# Variants of a minibinder against a Bacteroidales peptidyl-prolyl cis-trans isomerase

The starting design was a 74-residue helical minibinder that sat against a peptidyl-prolyl cis-trans isomerase from Bacteroidales, using its first, second and fourth helices and an N-terminal loop. All structures and outcomes described here were computed, and none was tested by experiment.

Target sequence: MSKKTEYLQKNADFLAALRKEEDIKELPCGVFYRIVAEGKGVSRQPNIRSVVSVHYTGTLINGRIFDDTRRIKCPAAFRLKDVITGWQIALPRMHVGDRWIIYIPSEAGYGKRAIGQIPGNSTLIFDVELLSIA

Starting design: GKKLISDIPVLRYLFAPEIYLKKLKEKSPEKAKKFMELFAKMEPLYKEYEKTGDDEVMDKMMEIAMQIDDLFAQ

Predicted complex (target, then binder):
């Protein structure tokens, strides 16, 4: 089995195991999430055209951090139509103040293509806190 | 269609650079100047990446993004 095929299988096995966990919720396109915290007294949800402000930490299945706004202590802003499919599916279901761990299969992330420190076929794991909607 | 650079350090610096510039100006005029120098290198690379999808161009942008991250480490 090639190293590329082994990595693909490790990512698939990770998601299969995740699906069995009690606190995991499933979304379209094989996206999963876990609720870490819920916002209080706020019910606003973004849509695909929203600009959101977030803190997030992105990791691979081996625990390697590939992006971390919390390390730089500065939130990021994105228009949801411009981000990966997994975020476009998950974030409209979040409310301001929510903190989720979102698990994105490569098909809803960057696919087979390596990008920077992210190998092709990677599951992306984002600990996302939705701070505001512009 | 265009190739999207989503949810990586490059995109957040490209989408709203003014957020980071403002924060760095509050910390150090020298770091703010360095941010502007790094951003000026990243912007034409992004335009090239949009046209080509070249992984070497992405690698260069990621190197610059890591240098920008380092400005916040102090």
């Amino acid at each position: 089995m090639s190293k590329k095929t082994e990595y693909l299988q490790k990512n698939a096995d990770f998601l299969a195991a995740l699906r069995k966990e009690e606190d995991i919720k499933e979304l379209p396109c094989g996206v999963f999430y876990r609720i870490v915290a819920e916002g209080k007294g706020v019910s606003r949800q973004p849509n695909i055209r929203s600009v959101v402000s977030v803190h997030y930490t992105g990791t691979l299945i081996n625990g390697r951090i590939f992006d971390d706004t919390r390390r730089i202590k500065c939130p990021a802003a994105f228009r949801l139509k411009d981000v990966i499919t997994g975020w476009q599916i998950a974030l409209p279901r979040m409310h301001v103040g929510d903190r989720w761990i979102i698990y994105i299969p490569s098909e809803a992330g960057y696919g087979k293509r390596a990008i920077g420190q992210i190998p092709g076929n990677s599951t992306l794991i984002f600990d996302v806190e939705l701070l505001s909607i512009a | 269609g265009k190739k999207l650079i989503s949810d990586i350090p490059v995109l957040r610096y490209l989408f709203a650079p003014e957020i980071y510039l403002k924060k760095l100006k509050e910390k150090s005029p020298e770091k703010a100047k360095k941010f502007m120098e790094l951003f000026a290198k990243m912007e034409p690379l992004y335009k090239e990446y949009e046209k080509t999808g070249d992984d070497e161009v992405m690698d260069k942008m990621m190197e610059i993004a890591m240098q920008i991250d380092d400005l916040f480490a102090q």

Target residues are labelled as such; all others belong to the binder. In the loop, S6 and D7 hydrogen-bonded to the backbone of target D82 and I84, respectively. In helix 1, I8 met target Y110, R12 formed a salt bridge with target D67, and L11, R12 and F15 lay over the strand bearing target F78. Helix 2 touched target C74 through Y20 and K23. Helix 4 ran from D55, paired with target R113, to D69 and F72, which rested on target I72.

## 1. R12Y

The predicted affinity of the R12Y candidate was far lower than that of the starting design, the first incumbent. R12 had reached from helix 1 to pair with target D67 while lying against target A76 and F78. Tyrosine offers neither that charge nor that flexibility, a likely reason for the loss, although the candidate could not be placed reliably. R12 was kept.

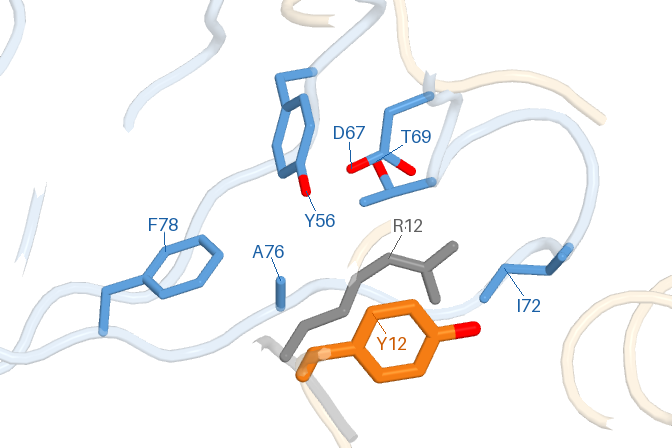
R12Y is shown with the old side chain in gray, the new one in orange, and target residues including Y56, D67 and F78 in blue. In every panel, a dashed line is a polar contact in that particular model; some don't hold up in repeat predictions, and the text doesn't count them.

## 2. F72W

With F72W in place, the incumbent was predicted to remain much the better binder. F72 in helix 4 had leaned on target I72. The larger indole may have been too bulky there, but the candidate's position was too uncertain to confirm this. The change was dropped.

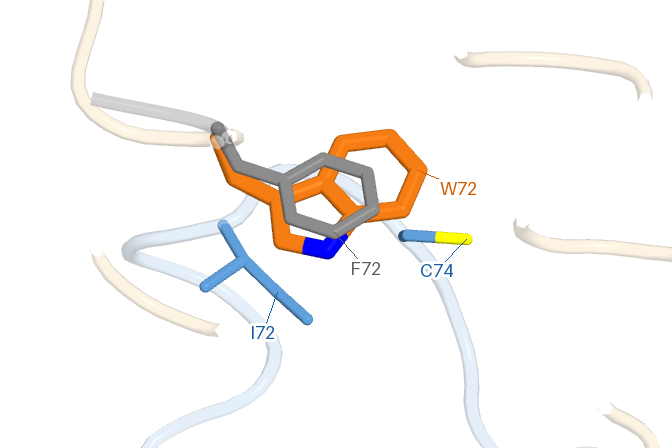
F72W is shown beside target I72 and C74.

## 3. K23Y

When introduced into the binder, K23Y impaired predicted binding. K23 in helix 2 had lain against target C74, at a loop that may suit a flexible, positive side chain better than a rigid ring. No dependable model of the complex emerged, and lysine stayed.

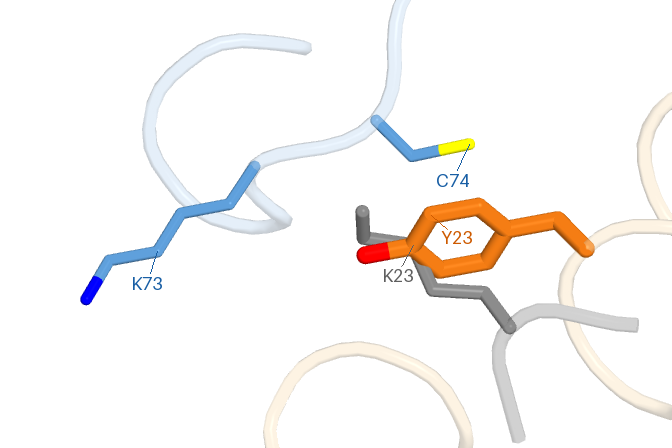
K23Y is shown with target K73 and C74.

## 4. D7P

The computed affinity conferred by D7P exceeded that of the incumbent. D7, in the loop before helix 1, had contacted target V83 and I84 and hydrogen-bonded to the latter's backbone, whereas proline only grazed target Y110. These contacts did not explain the gain; proline may have stiffened the loop or removed a charge from nonpolar surroundings. D7P was carried forward.

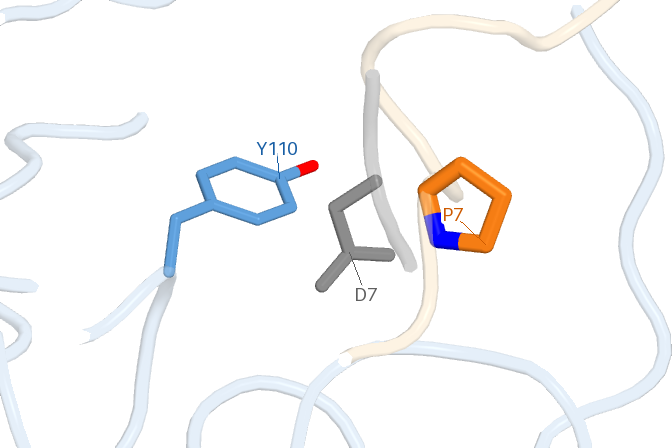
D7P is shown next to target Y110.

## 5. F72G

The predicted binding outcome for F72G, relative to the incumbent, was a large loss. Glycine removed the side chain that had covered target I72 and may also have loosened helix 4. The candidate had no well-defined placement and was set aside.

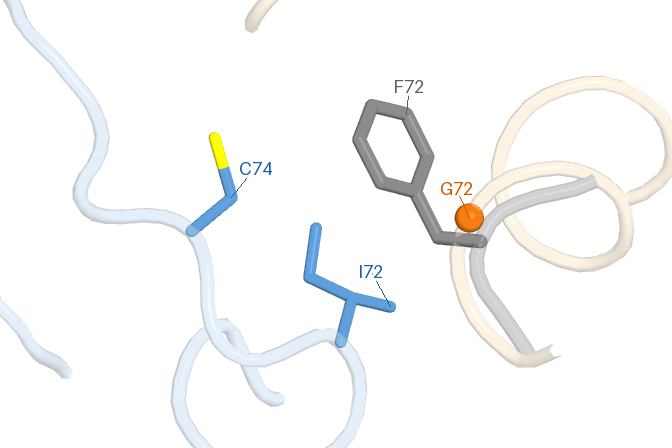
F72G is shown with target I72 and C74.

## 6. M62N

In the model, the M62N candidate's affinity appeared lower than the incumbent's. M62 in helix 4 had rested on target I115, while the shorter, polar asparagine only brushed target Q117. Elsewhere, I8 gained contact with target I115 and F15 lost contact with target V51. Reduced nonpolar packing from helix 4 was a plausible cause, and methionine was retained.

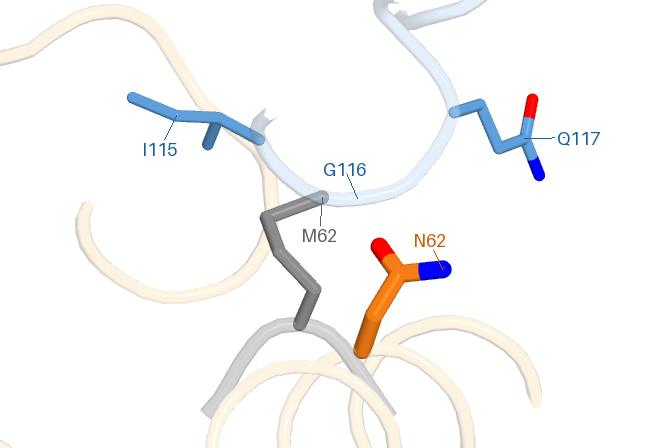
M62N is shown near target I115, G116 and Q117.

## 7. I8Q, V10D and D55G

Making I8Q, V10D and D55G together was predicted to leave the incumbent far ahead as a binder. In helix 1, I8 had contacted target F78, while V10 had no consistent partner; D55 in helix 4 had formed a salt bridge with target R113. The changes made helix 1 more polar and removed that charge pair. No reliable complex was obtained, the loss could not be assigned to any one change, and all were discarded.

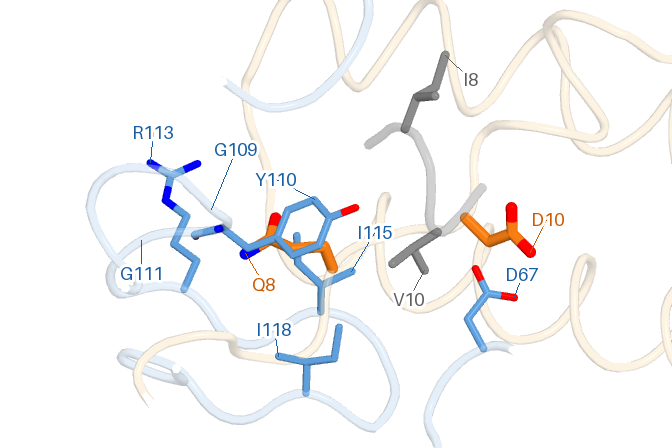
I8Q and V10D are shown with target residues including D67, Y110, R113 and I115.

## 8. F72L

Introducing F72L greatly improved predicted binding. Leucine contacted target I72 as phenylalanine had, and neighbouring A73 now reached target R71. Given the results for tryptophan and glycine, this end of helix 4 seemed to suit a medium-sized hydrophobic side chain, perhaps because it let the helix settle closer. This candidate became the incumbent.

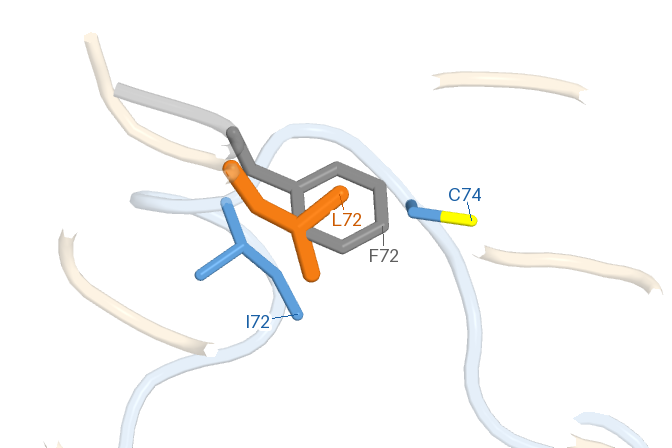
F72L is shown beside target I72 and C74.

## 9. D69A

The modelled affinity conferred by D69A roughly equalled the incumbent's. D69 in helix 4 had lain against target I72, close to the like charge of target D67. Alanine only skimmed target R71 and I72, while I8 gained contact with target V83 and R12 with target T69. Relief of repulsion may have offset the reduced local packing. D69 remained.

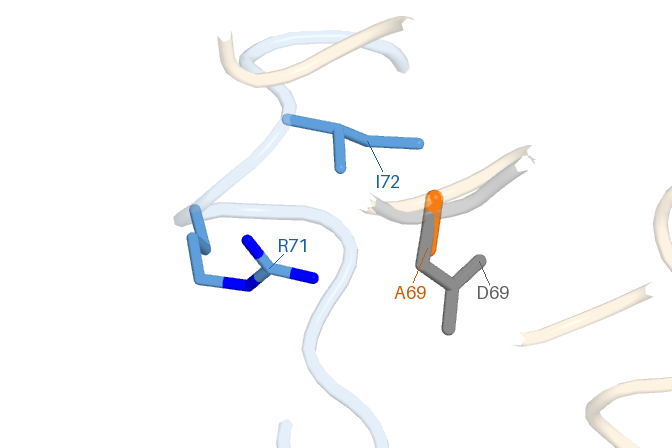
D69A is shown with target R71 and I72.

## 10. P7D

Against the incumbent, the computed binding outcome for the reversion P7D was a large loss. By this stage the loop proline was resting on target Y110 and I115, a largely nonpolar surface that would be expected to disfavor aspartate. The candidate could not be positioned with confidence, but the result agreed with the earlier preference for proline, which was kept.

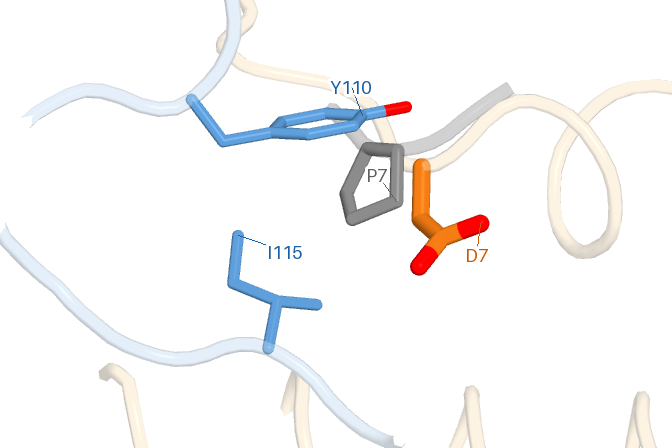
P7D is shown near target Y110 and I115.

## 11. P9R

The P9R candidate's predicted affinity was higher than the incumbent's. P9 in helix 1 had simply touched target D67. Arginine kept that contact, added a salt bridge to the same residue and hydrogen-bonded to it through its own backbone. It also bonded to the backbone of target F66, and I8 gained contact with target V83. The new polar interactions around an acidic residue probably accounted for the gain, and P9R was adopted.

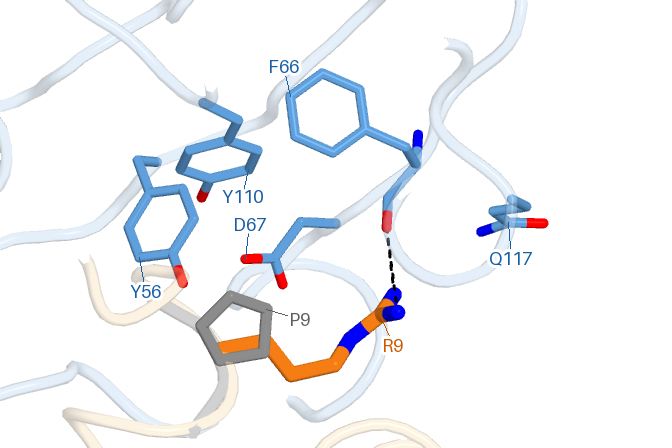
P9R is shown with target residues including F66 and D67.

## 12. D70E

With D70E made, the candidate was expected to be about a match for the incumbent as a binder. Both acids formed a salt bridge from helix 4 to target R71, whose flexible side chain presumably accommodated either length. D70 was left in place.

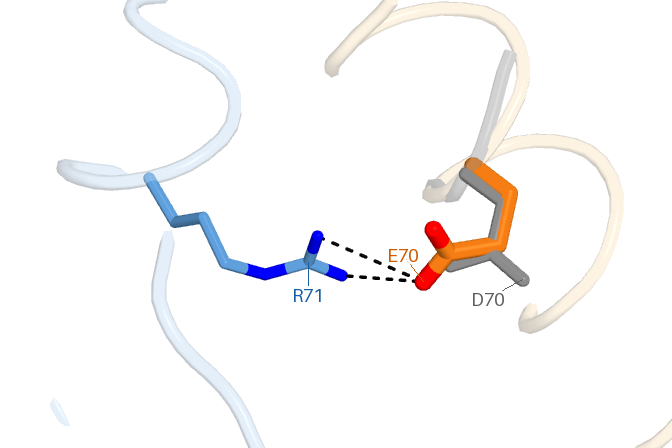
D70E is shown beside target R71.

## 13. I8K, M62A and D69L

Introduced together, I8K, M62A and D69L severely impaired predicted binding. I8 had by now nestled among target Y56, F78, V83, I84 and W87, with its backbone hydrogen-bonded to target Y110. Burying a lysine in that hydrophobic pocket would probably be costly. However, M62A also shortened the side chain against target I115, and D69L replaced the acid beside target I72 and D67. The placement was uncertain, the effects could not be separated, and none of the changes was kept.

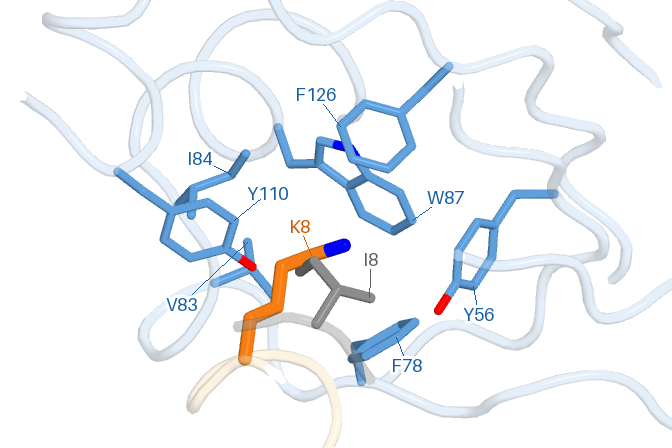
I8K is shown among target residues including Y56, F78, V83 and W87.

## 14. R9E

The computed affinity conferred by R9E trailed far behind the incumbent's. R9 had paired with target D67 and bonded to the backbone of target F66. Glutamate would instead bring a negative charge toward that acid, making repulsion a reasonable inference, although no trustworthy complex was available to show it. Arginine stayed.

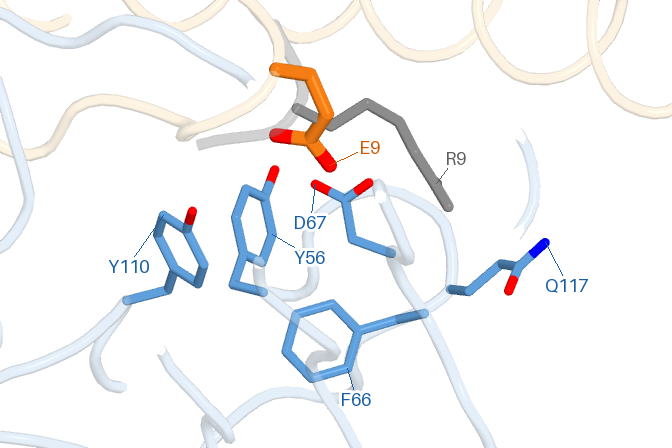
R9E is shown with target residues including F66 and D67.

## 15. D59M

The predicted binding outcome for D59M was essentially a draw with the incumbent. In helix 4, a salt bridge to target R113 gave way to packing against target I115 and G116. K23 also stopped packing against target K73, and D55 lost a backbone hydrogen bond to target R113. The gains and losses apparently balanced, and the change was not adopted.

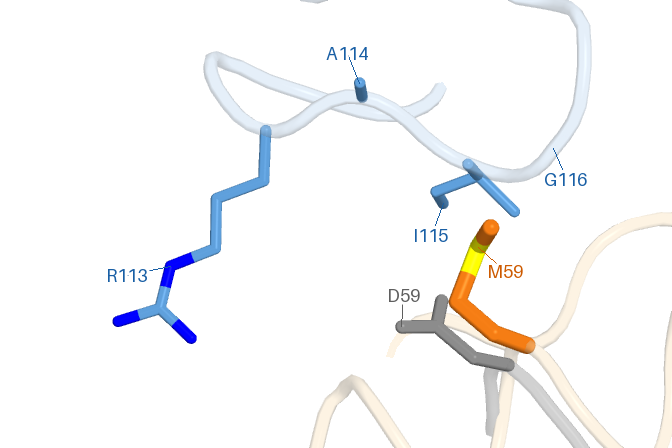
D59M is shown along target R113, A114, I115 and G116.

## 16. F15G

The F15G candidate's modelled affinity seemed about the same as the incumbent's. F15 in helix 1 had covered target V51, A77, F78 and R79, whereas glycine made no lasting contact. Also lost were the R9 salt bridge to target D67, K23 packing against target K73 and the D55 backbone hydrogen bond to target R113. The contacts did not explain this tolerance. F15 was retained.

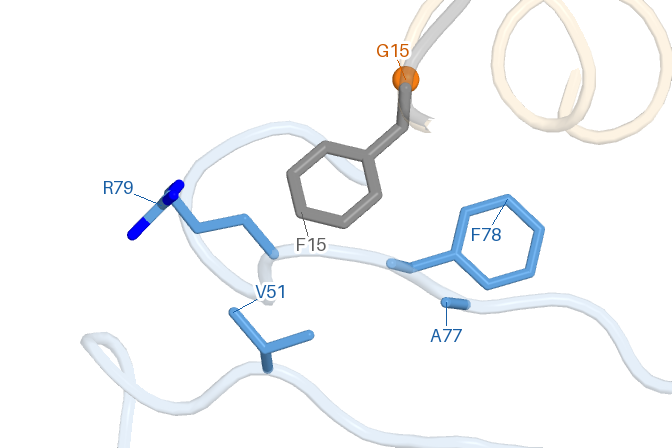
F15G is shown with target V51, A77, F78 and R79.

## 17. K23R

Making K23R was predicted to yield a binder roughly on a par with the incumbent. Like lysine, arginine hydrogen-bonded to the backbone of target K73 and touched target C74, although it no longer packed against the former. Either long, basic side chain seemed to serve this helix 2 site, and K23 stayed.

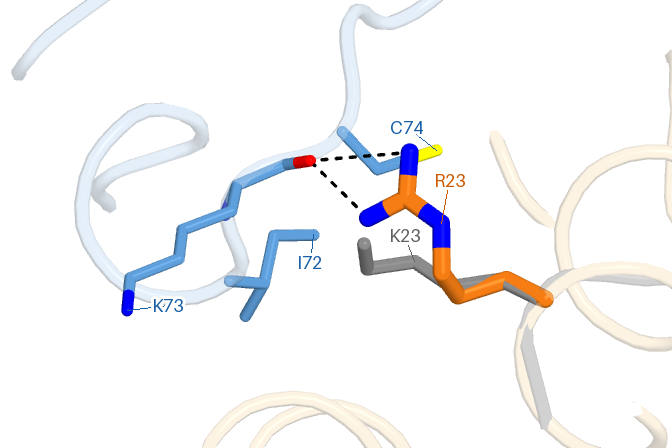
K23R is shown near target I72, K73 and C74.

## 18. S6Y, I8L and D59E

When introduced together, S6Y, I8L and D59E improved predicted binding. In the loop, S6 had grazed target I84, and tyrosine added only a light touch on target Y110. L8 kept the pocket contacts with target Y56, F78, V83 and W87 and the backbone hydrogen bond to target Y110, but exchanged target I84 for target F126. In helix 4, E59 gave up the salt bridge to target R113, instead contacting target I115 and hydrogen-bonding to the backbone of target G116.

Elsewhere, R9 lost its salt bridge to target D67, K23 its packing against target K73, and D55 its backbone hydrogen bond to target R113. A better fit of L8 or E59 may have outweighed these losses, but no change was tested alone. All three were carried forward.

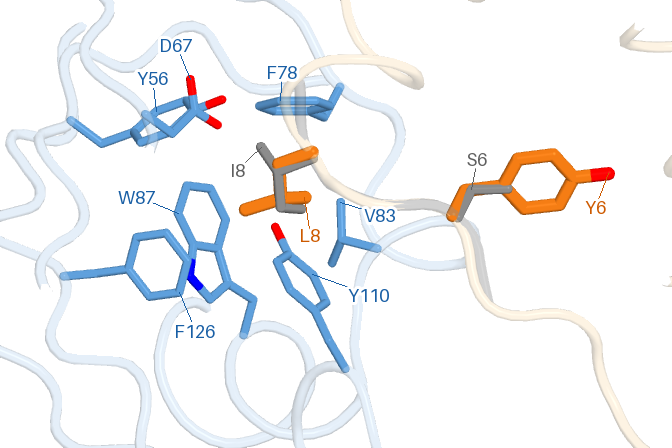
I8L and S6Y are shown with target residues including Y56, F78, W87, Y110 and F126.

## The final design and the target's preferences

Candidate 18 was the best of the series, carrying S6Y, D7P, I8L, P9R, D59E and F72L. It was predicted to bind far better than the starting design, and its interface was modelled with confidence.

Final design: GKKLIYPLRVLRYLFAPEIYLKKLKEKSPEKAKKFMELFAKMEPLYKEYEKTGDDEVMEKMMEIAMQIDDLLAQ

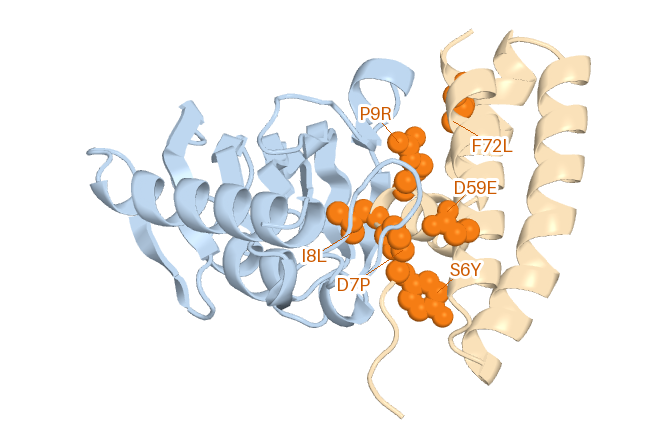
The final complex is shown with the target in pale blue, the binder in pale orange, and side chains that differ from the start as orange spheres.

The predictions favored an interface anchored around the start of helix 1. They preferred proline to aspartate at position 7, against target Y110 and I115, and arginine at positions 9 and 12, beside target D67. Leucine or isoleucine at position 8 filled the hydrophobic pocket; polar replacements there fared badly, though only ever in combination with other changes. In helix 4, the predictions favored leucine at position 72, against target I72, and methionine over asparagine at position 62. In helix 2, lysine or arginine suited position 23. Single changes at positions 15, 59, 69 and 70 made little difference, despite their contacts. The features to avoid, on these predictions, were an acid at position 7 or 9, tyrosine at position 12 or 23, and either a very bulky side chain or none at position 72.